Engineer: The target is the plasmid replication protein RepL domain-containing protein from Methylophaga.

Target sequence: MSKNDYFSDNHWDRLLDIVISTGQVDDLSTTALDVLNRISDNGDPTTYVSLVQLHELKQKTGKKYSSVFRAISELVQAEIIIHRYDIDASVYMLHPRLIHTLTRMVS

Starting antibody Fv: VH: QVQLQESGPGLVKPSETLSLTCSVSGGSISNYYWTWIRQPPGKGLEWVGYIYGGGSTNYNPSLKSRITISVAPSKNHFSLELTSMTAADTAVYYCARSIVGPIDVPGYWGQGTLVTVSS VL: DIVMTQSPVSLPVTPGEPASISCNSSQSVEDSDGDDYLDWYLQKPGQSPKLMIYLASIRDFGVPDRFSGSGSGTDFTLKISRVEAEDVGVYYCMQSLQPPYTFGPGTRVDIK

The two are predicted to dock like this:
């Protein structure tokens, strides 16, 4: 299934489209894309916060914990998400640069 | 942010029971491993034991008969009791929380509290 | 109990140079999924231990990328690509695969 096949009115679903269309996923692993997909499924369109437990990411990817953590790091280093570890390990936020882009595209 | 703070007496007499409390702020107590670790002055680190969430405990066999770790979820505290204290139990005692719920790696540590066993 | 050993005991370093610390376990710390439950801590003088690396190679939040962990099974290494003055202290490895969790004896890193 193509990364582009899933669109909805959810602003986070448009995040995947933007990231794919801008080429920012060229170096992301398939594990990182699975993690991003799961994070975006829980994304709040108003706050841009997603709450996802680690076991859900492990289930989605079928990978060991270290692989899941490396995938999260890929997304953070690519400035796609912020992992709000300082609040709780389950808390993710859409990166501010993409919030601006996403807000303009929805208008 | 999770913050942990140890509290309890700094001085305990030989044969008495040490009672320490770790106060937790910034998170729920029931989804993590809550651990006690100690360090005798000038020496290395020794794992004392943990409690998972609100019930399941595991204790260092070298101390097992003397340890009780418990949780008070309504107060967001967990506690260590160590009976029959001796000079060998003089150490800095740390409380800690696991980095994430299912992975028992102590990632958030209190400042530590020195407990001296002296007559 | 899984016995952890470290080498060297003491590591004098010159700032800007690399450093390497070894940790060995008496038995494998790999779980059934293939994760190695080997963690590294730095204890700076007068401070609590700070988690640096977990699952053998995953840097904790805020840990500079000059720190890296590697190894599997029973043999593990912590590397600092260019040592800075703030990196001094005692480094401990710990296995977190099975209770009782056990620490290595520590490696003291200090400036020459």

Analyst: All structures and binding effects here, however plausible, are computed rather than measured.

Engineer: Numbering each chain sequentially, what do VH I99R and VL F61Y do?

Analyst: They are expected to leave affinity about the same, so the starting design remains the incumbent. In CDR-H3, isoleucine only grazes target Y85 and A89, whereas arginine rests against Y85. In CDR-L2, tyrosine keeps phenylalanine's contact with Y85 and adds a hydrogen bond to target H83, without evident benefit.

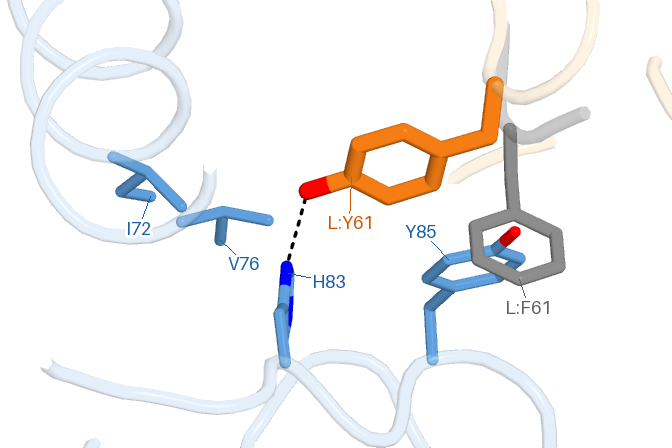
VL F61Y near target H83 and Y85, with the old side chain gray, the new one orange and target residues blue. Throughout, dashed lines are the polar contacts of just the one model drawn; the description keeps to bonds found in a majority of the models.

Engineer: What about VL D35Y with VL F61L?

Analyst: This pair is expected to reduce affinity sharply and is dropped. VL D35, in CDR-L1, lies against target K64 and hydrogen-bonds to the backbone of Y65 and S66 and to the S66 side chain. Tyrosine plausibly cannot replace that compact carboxylate. However, VL F61, which touches Y85, changes too, and the variant has no reliable binding geometry to inspect.

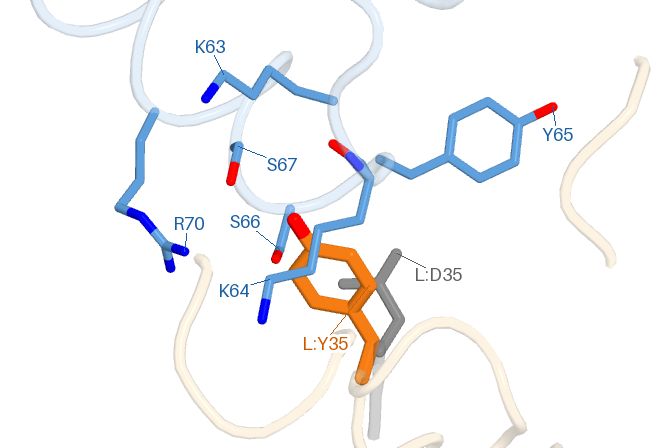
VL D35Y, overlaid on the earlier design's pose, near target K64, Y65 and S66.

Engineer: And VL F61M alone?

Analyst: Predicted affinity hardly moves, and the incumbent stays. Methionine meets target Y85 as phenylalanine does, so this contact apparently needs no aromatic ring.

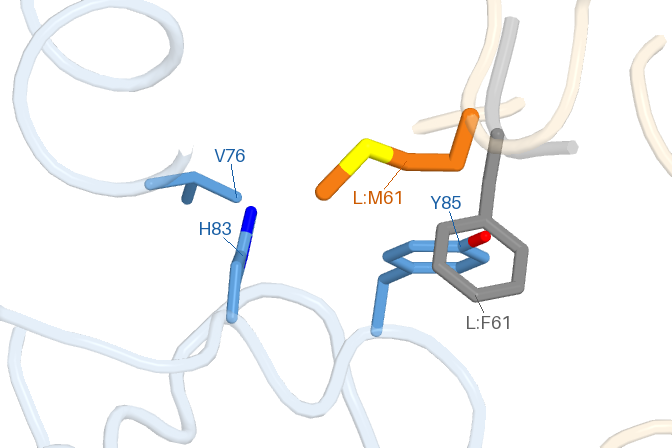
VL F61M beside target V76, H83 and Y85.

Engineer: How does VH Y108D fare with VL D33N?

Analyst: It is expected to reduce affinity greatly, so neither is kept. In the incumbent, VH Y108 in CDR-H3 hydrogen-bonds to the target's Y85 backbone, and VL D33 in CDR-L1 forms a salt bridge with K58. Aspartate lacks tyrosine's reach, and asparagine lacks the negative charge. Either could matter, but the variant cannot be placed on the target with confidence.

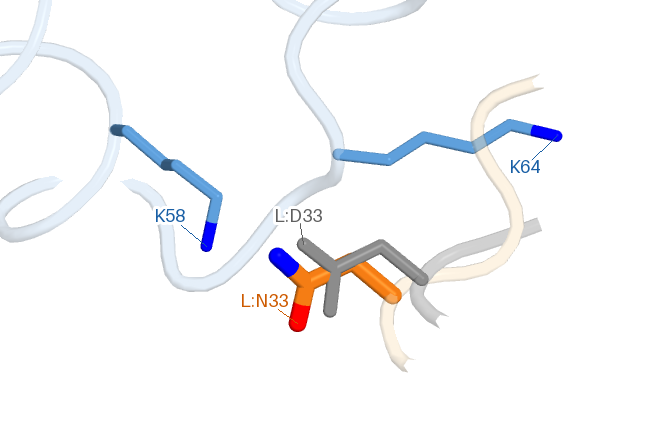
VL D33N with target K58 and K64.

Engineer: What happens with VL F61S?

Analyst: Affinity is expected to hold roughly steady, leaving the incumbent in place. Serine still touches target Y85 and also hydrogen-bonds to it. The polar contact may offset the lost ring, or this position may simply contribute little.

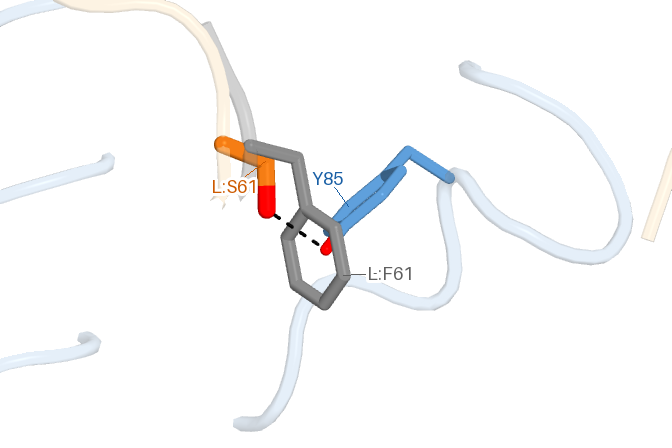
VL F61S next to target Y85.

Engineer: Take VH V100T and VH I103L, both in CDR-H3.

Analyst: Together they are expected to enhance affinity, and they form the new incumbent. Threonine retains valine's contacts with target L54 and F69 but loses A89. Leucine covers L54, Y65 and F69, just as isoleucine does. Its different branching may suit that hydrophobic helical surface, but the contacts don't explain the gain, and neither mutation can be credited alone.

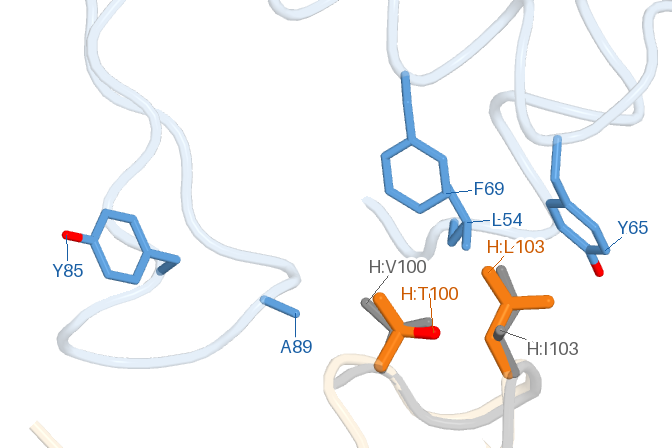
VH V100T and VH I103L among target L54, Y65, F69, Y85 and A89.

Engineer: What does the framework mutation VL Y54F do?

Analyst: It is expected to enhance affinity and joins the incumbent. Both rings lie against target F69, and VH T100 now reaches A89. Removing the hydroxyl may spare a polar group an unfavorable setting beside F69, though that is an inference.

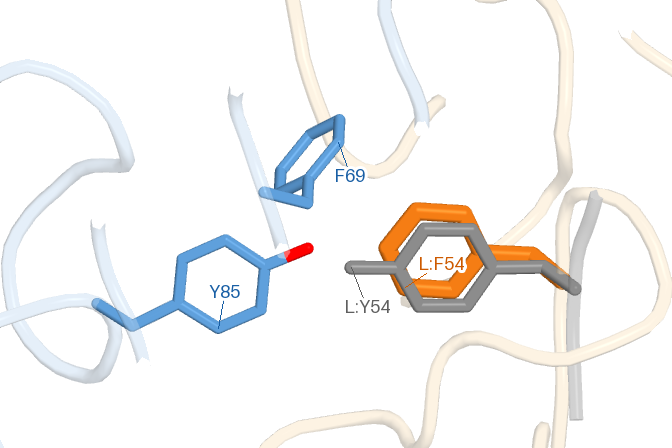
VL Y54F beside target F69 and Y85.

Engineer: Suppose CDR-L1 takes VL D33S and VL D35A.

Analyst: That is expected to reduce affinity severely and is discarded. Serine cannot make VL D33's salt bridge with target K58, and alanine has no side-chain oxygens for VL D35's hydrogen bonds to Y65 and S66. No dependable pose emerges. I infer that this lysine-bearing stretch favors acidic partners, although the two losses cannot be separated.

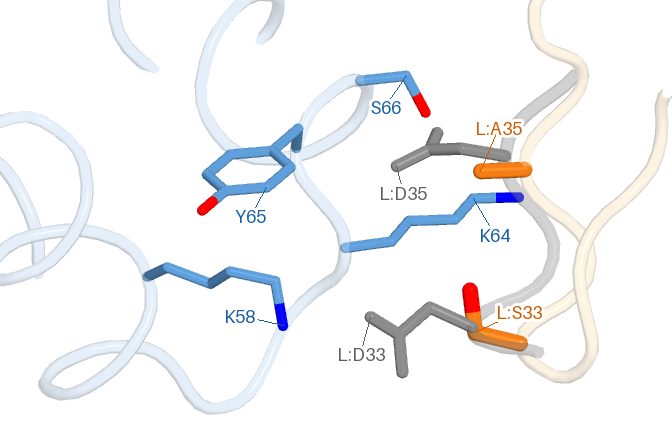
VL D33S and VL D35A, overlaid on the earlier design's pose, near target K58, K64, Y65 and S66.

Engineer: How about VL F54Q with VL D60Y?

Analyst: Little change in affinity is predicted, so the incumbent stands. Glutamine keeps the contact with target F69, while tyrosine in CDR-L2 settles against Y85, which aspartate only brushes. VH I99 also meets Y85, and VH T100 loses A89. Gains and losses may cancel, but in this pairing a polar side chain is tolerated beside F69.

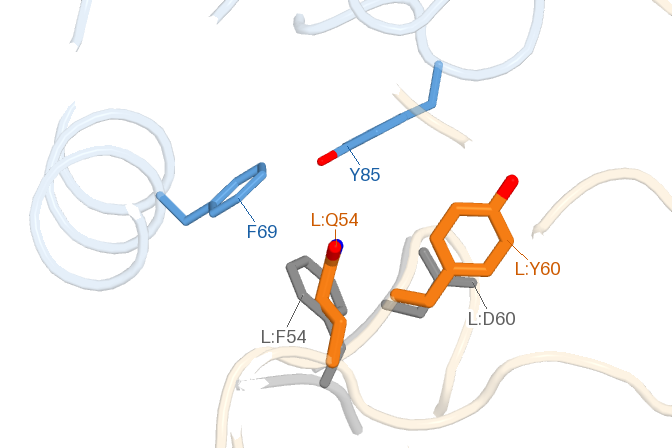
VL F54Q and VL D60Y with target F69 and Y85.

Engineer: And VH Y32S, in CDR-H1?

Analyst: It is expected to leave affinity essentially unchanged and is not adopted. Tyrosine hydrogen-bonds to target D88, whereas the shorter serine makes no lasting contact. VH T100 also loses A89. Both contacts with this target loop therefore look dispensable.

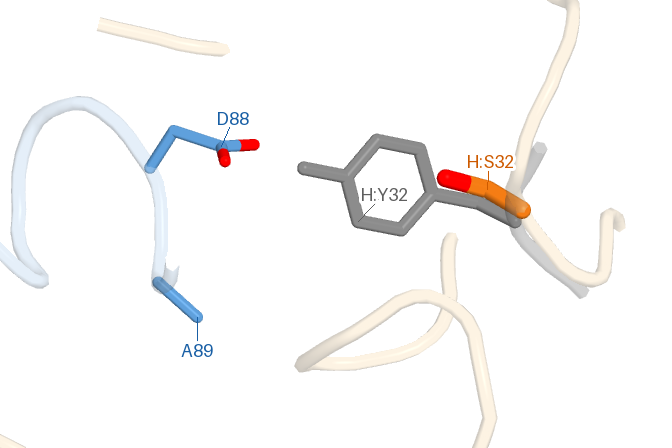
VH Y32S near target D88 and A89.

Engineer: What follows from VL Y37F plus VL F54Y?

Analyst: The combination is expected to reduce affinity, so it is set aside. VL 37, in CDR-L1, only skims target Y65 with either ring, and VL 54 still touches F69. Restoring tyrosine at VL 54 undoes a favorable mutation, which probably contributes, but the effect of VL Y37F is unresolved.

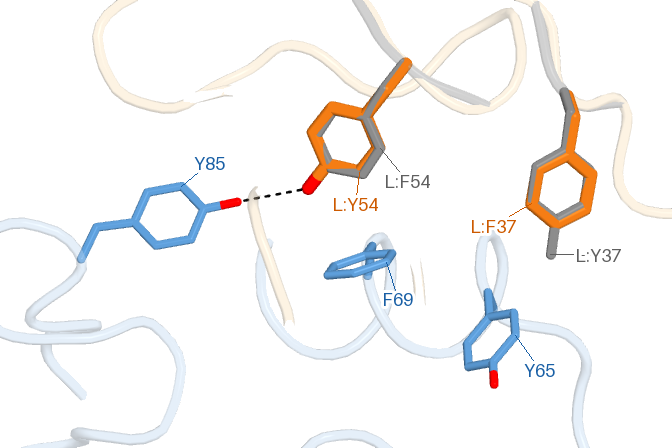
VL Y37F and VL F54Y with target Y65, F69 and Y85.

Engineer: Consider VL F54G with VL I58F.

Analyst: These are expected to reduce affinity by a large margin, and the incumbent stays. Glycine has no side chain to reach target F69. At VL 58, in CDR-L2, phenylalanine keeps isoleucine's contacts with S66, F69 and R70, but neighboring VL S57 loses its hydrogen bond to R70. A gap beside F69, a bulky ring shifting the loop, or both could be responsible.

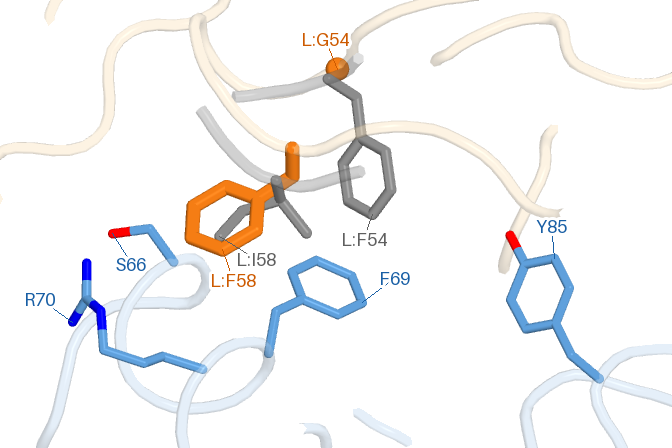
VL F54G and VL I58F around target S66, F69, R70 and Y85.

Engineer: What does VH I99M do by itself?

Analyst: Affinity is expected to stay about level, and it is not kept. Flexible methionine makes fuller contact with target Y85 than isoleucine does, while VH T100 loses A89. Again, more contact with Y85 brings no clear return.

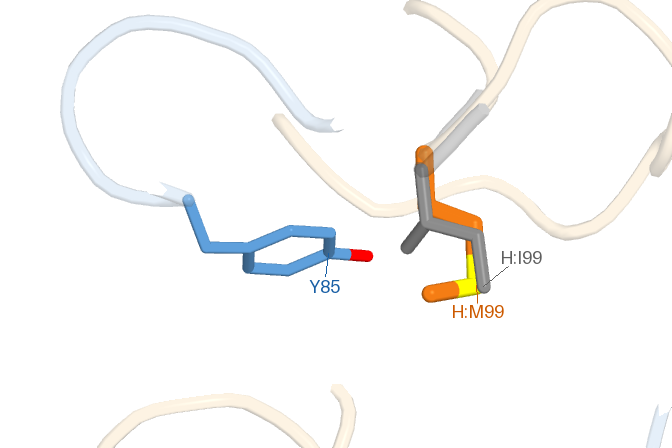
VH I99M beside target Y85.

Engineer: And VL I58T?

Analyst: This mutation is expected to reduce affinity, so isoleucine stays. Threonine still touches target F69 but gives up S66 and R70. The hydrogen bond from VL S57 to R70 disappears, as does VH T100's contact with A89. Isoleucine's size and shape seem to cover this helix while keeping its neighbor in position, something the phenylalanine variant also fails to preserve.

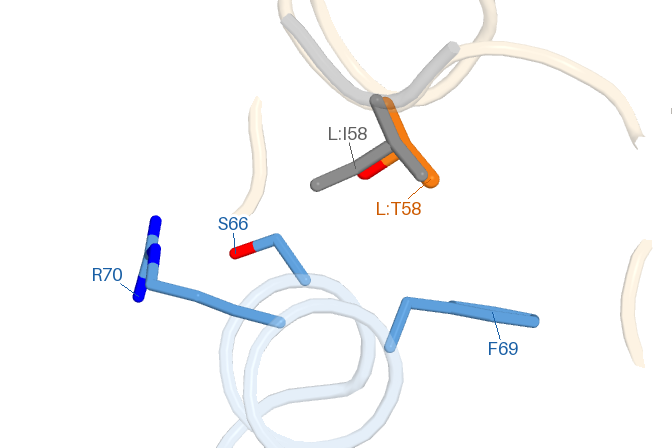
VL I58T facing target S66, F69 and R70.

Engineer: Where do VL F54M and VL F61R leave things?

Analyst: Predicted affinity is much the same, as is the choice of incumbent. Methionine takes over the contact with target F69, and arginine the one with Y85. Both offer long chains that can lie against a ring, which may be enough here.

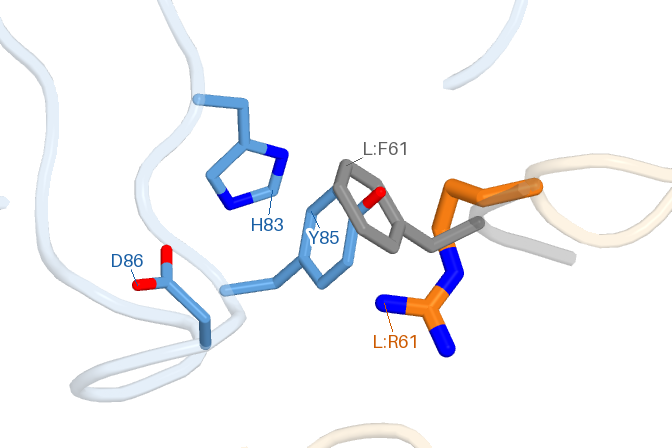
VL F61R near target H83, Y85 and D86.

Engineer: What about VH G26D together with VH P102D?

Analyst: They are expected to enhance affinity, and both enter the incumbent. VH 26, in CDR-H1, has no persistent target contact before or after. In CDR-H3, proline rests on target L54 and Y65. Aspartate instead touches L54 and H55, hydrogen-bonding to the backbone of both and to the H55 side chain. A carboxylate suits such hydrogen-bond donors, making it the likelier cause, though this step doesn't isolate it.

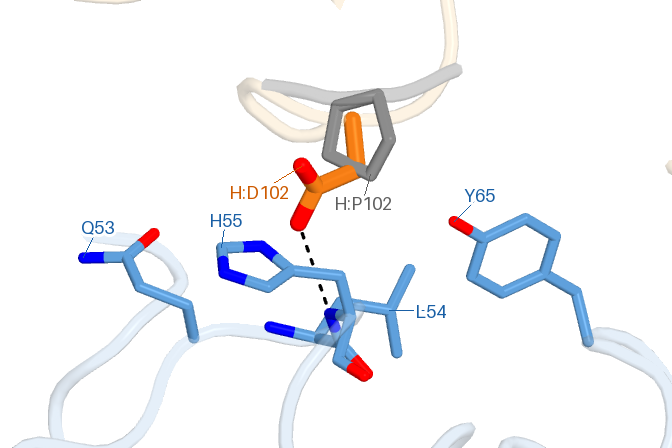
VH P102D with target Q53, L54, H55 and Y65.

Engineer: How do VH D102T and VL L55Y compare?

Analyst: They are expected to reduce affinity steeply and are dropped. Threonine loses aspartate's hydrogen bonds and only grazes target L54. Tyrosine in CDR-L2 keeps leucine's contacts with Y65, S66 and F69, but VH L103 loses L54 and Y65, and VL I58 loses S66. New hydrogen bonds to Y85, from VL D60 and the VL F61 backbone, do not compensate. The missing carboxylate, the larger ring, or both may unseat the binder.

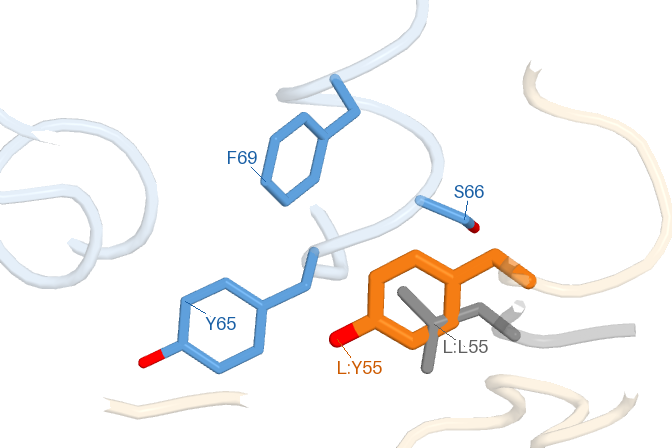
VL L55Y against target Y65, S66 and F69.

Engineer: Which design is best overall?

Analyst: The incumbent carrying VH G26D, V100T, P102D and I103L with VL Y54F. It is expected to enhance affinity greatly over the start, and its interface is confidently predicted.

Final sequence: VH: QVQLQESGPGLVKPSETLSLTCSVSDGSISNYYWTWIRQPPGKGLEWVGYIYGGGSTNYNPSLKSRITISVAPSKNHFSLELTSMTAADTAVYYCARSITGDLDVPGYWGQGTLVTVSS VL: DIVMTQSPVSLPVTPGEPASISCNSSQSVEDSDGDDYLDWYLQKPGQSPKLMIFLASIRDFGVPDRFSGSGSGTDFTLKISRVEAEDVGVYYCMQSLQPPYTFGPGTRVDIK

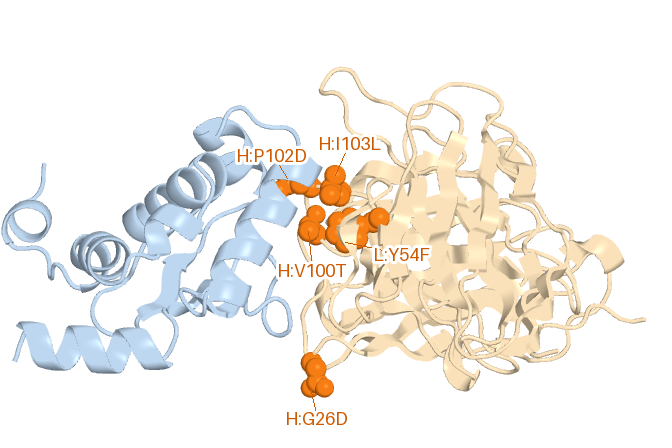
The final complex, with the target pale blue, the binder pale orange and side chains that differ from the start as orange spheres.

Engineer: So what does this target want from a binder?

Analyst: The predictions favor hydrophobic cover over target L54, Y65 and F69, bordered by acidic side chains. VH L103 and VL L55 supply medium-sized aliphatic cover, with VH T100 alongside and VL I58 extending it to S66 and R70, where VL S57 adds a hydrogen bond. At VL 54, phenylalanine is preferred to tyrosine, while methionine and glutamine are tolerated in the pairs tried.

Aspartate is favored at VH 102 for target L54 and H55, at VL 33 for K58, and at VL 35 for Y65 and S66. Every variant replacing one of these has much weaker predicted affinity, although each carries a second mutation.

The predictions argue against removing those carboxylates or putting threonine at VL 58. On paired evidence only, they also disfavor glycine at VL 54, aromatic rings at VL 55 or 58, and aspartate at VH 108. VL 61, VH 99 and VH 32, facing the target's Y85 to A89 loop, tolerate substitution, but extra contacts there bring little predicted gain.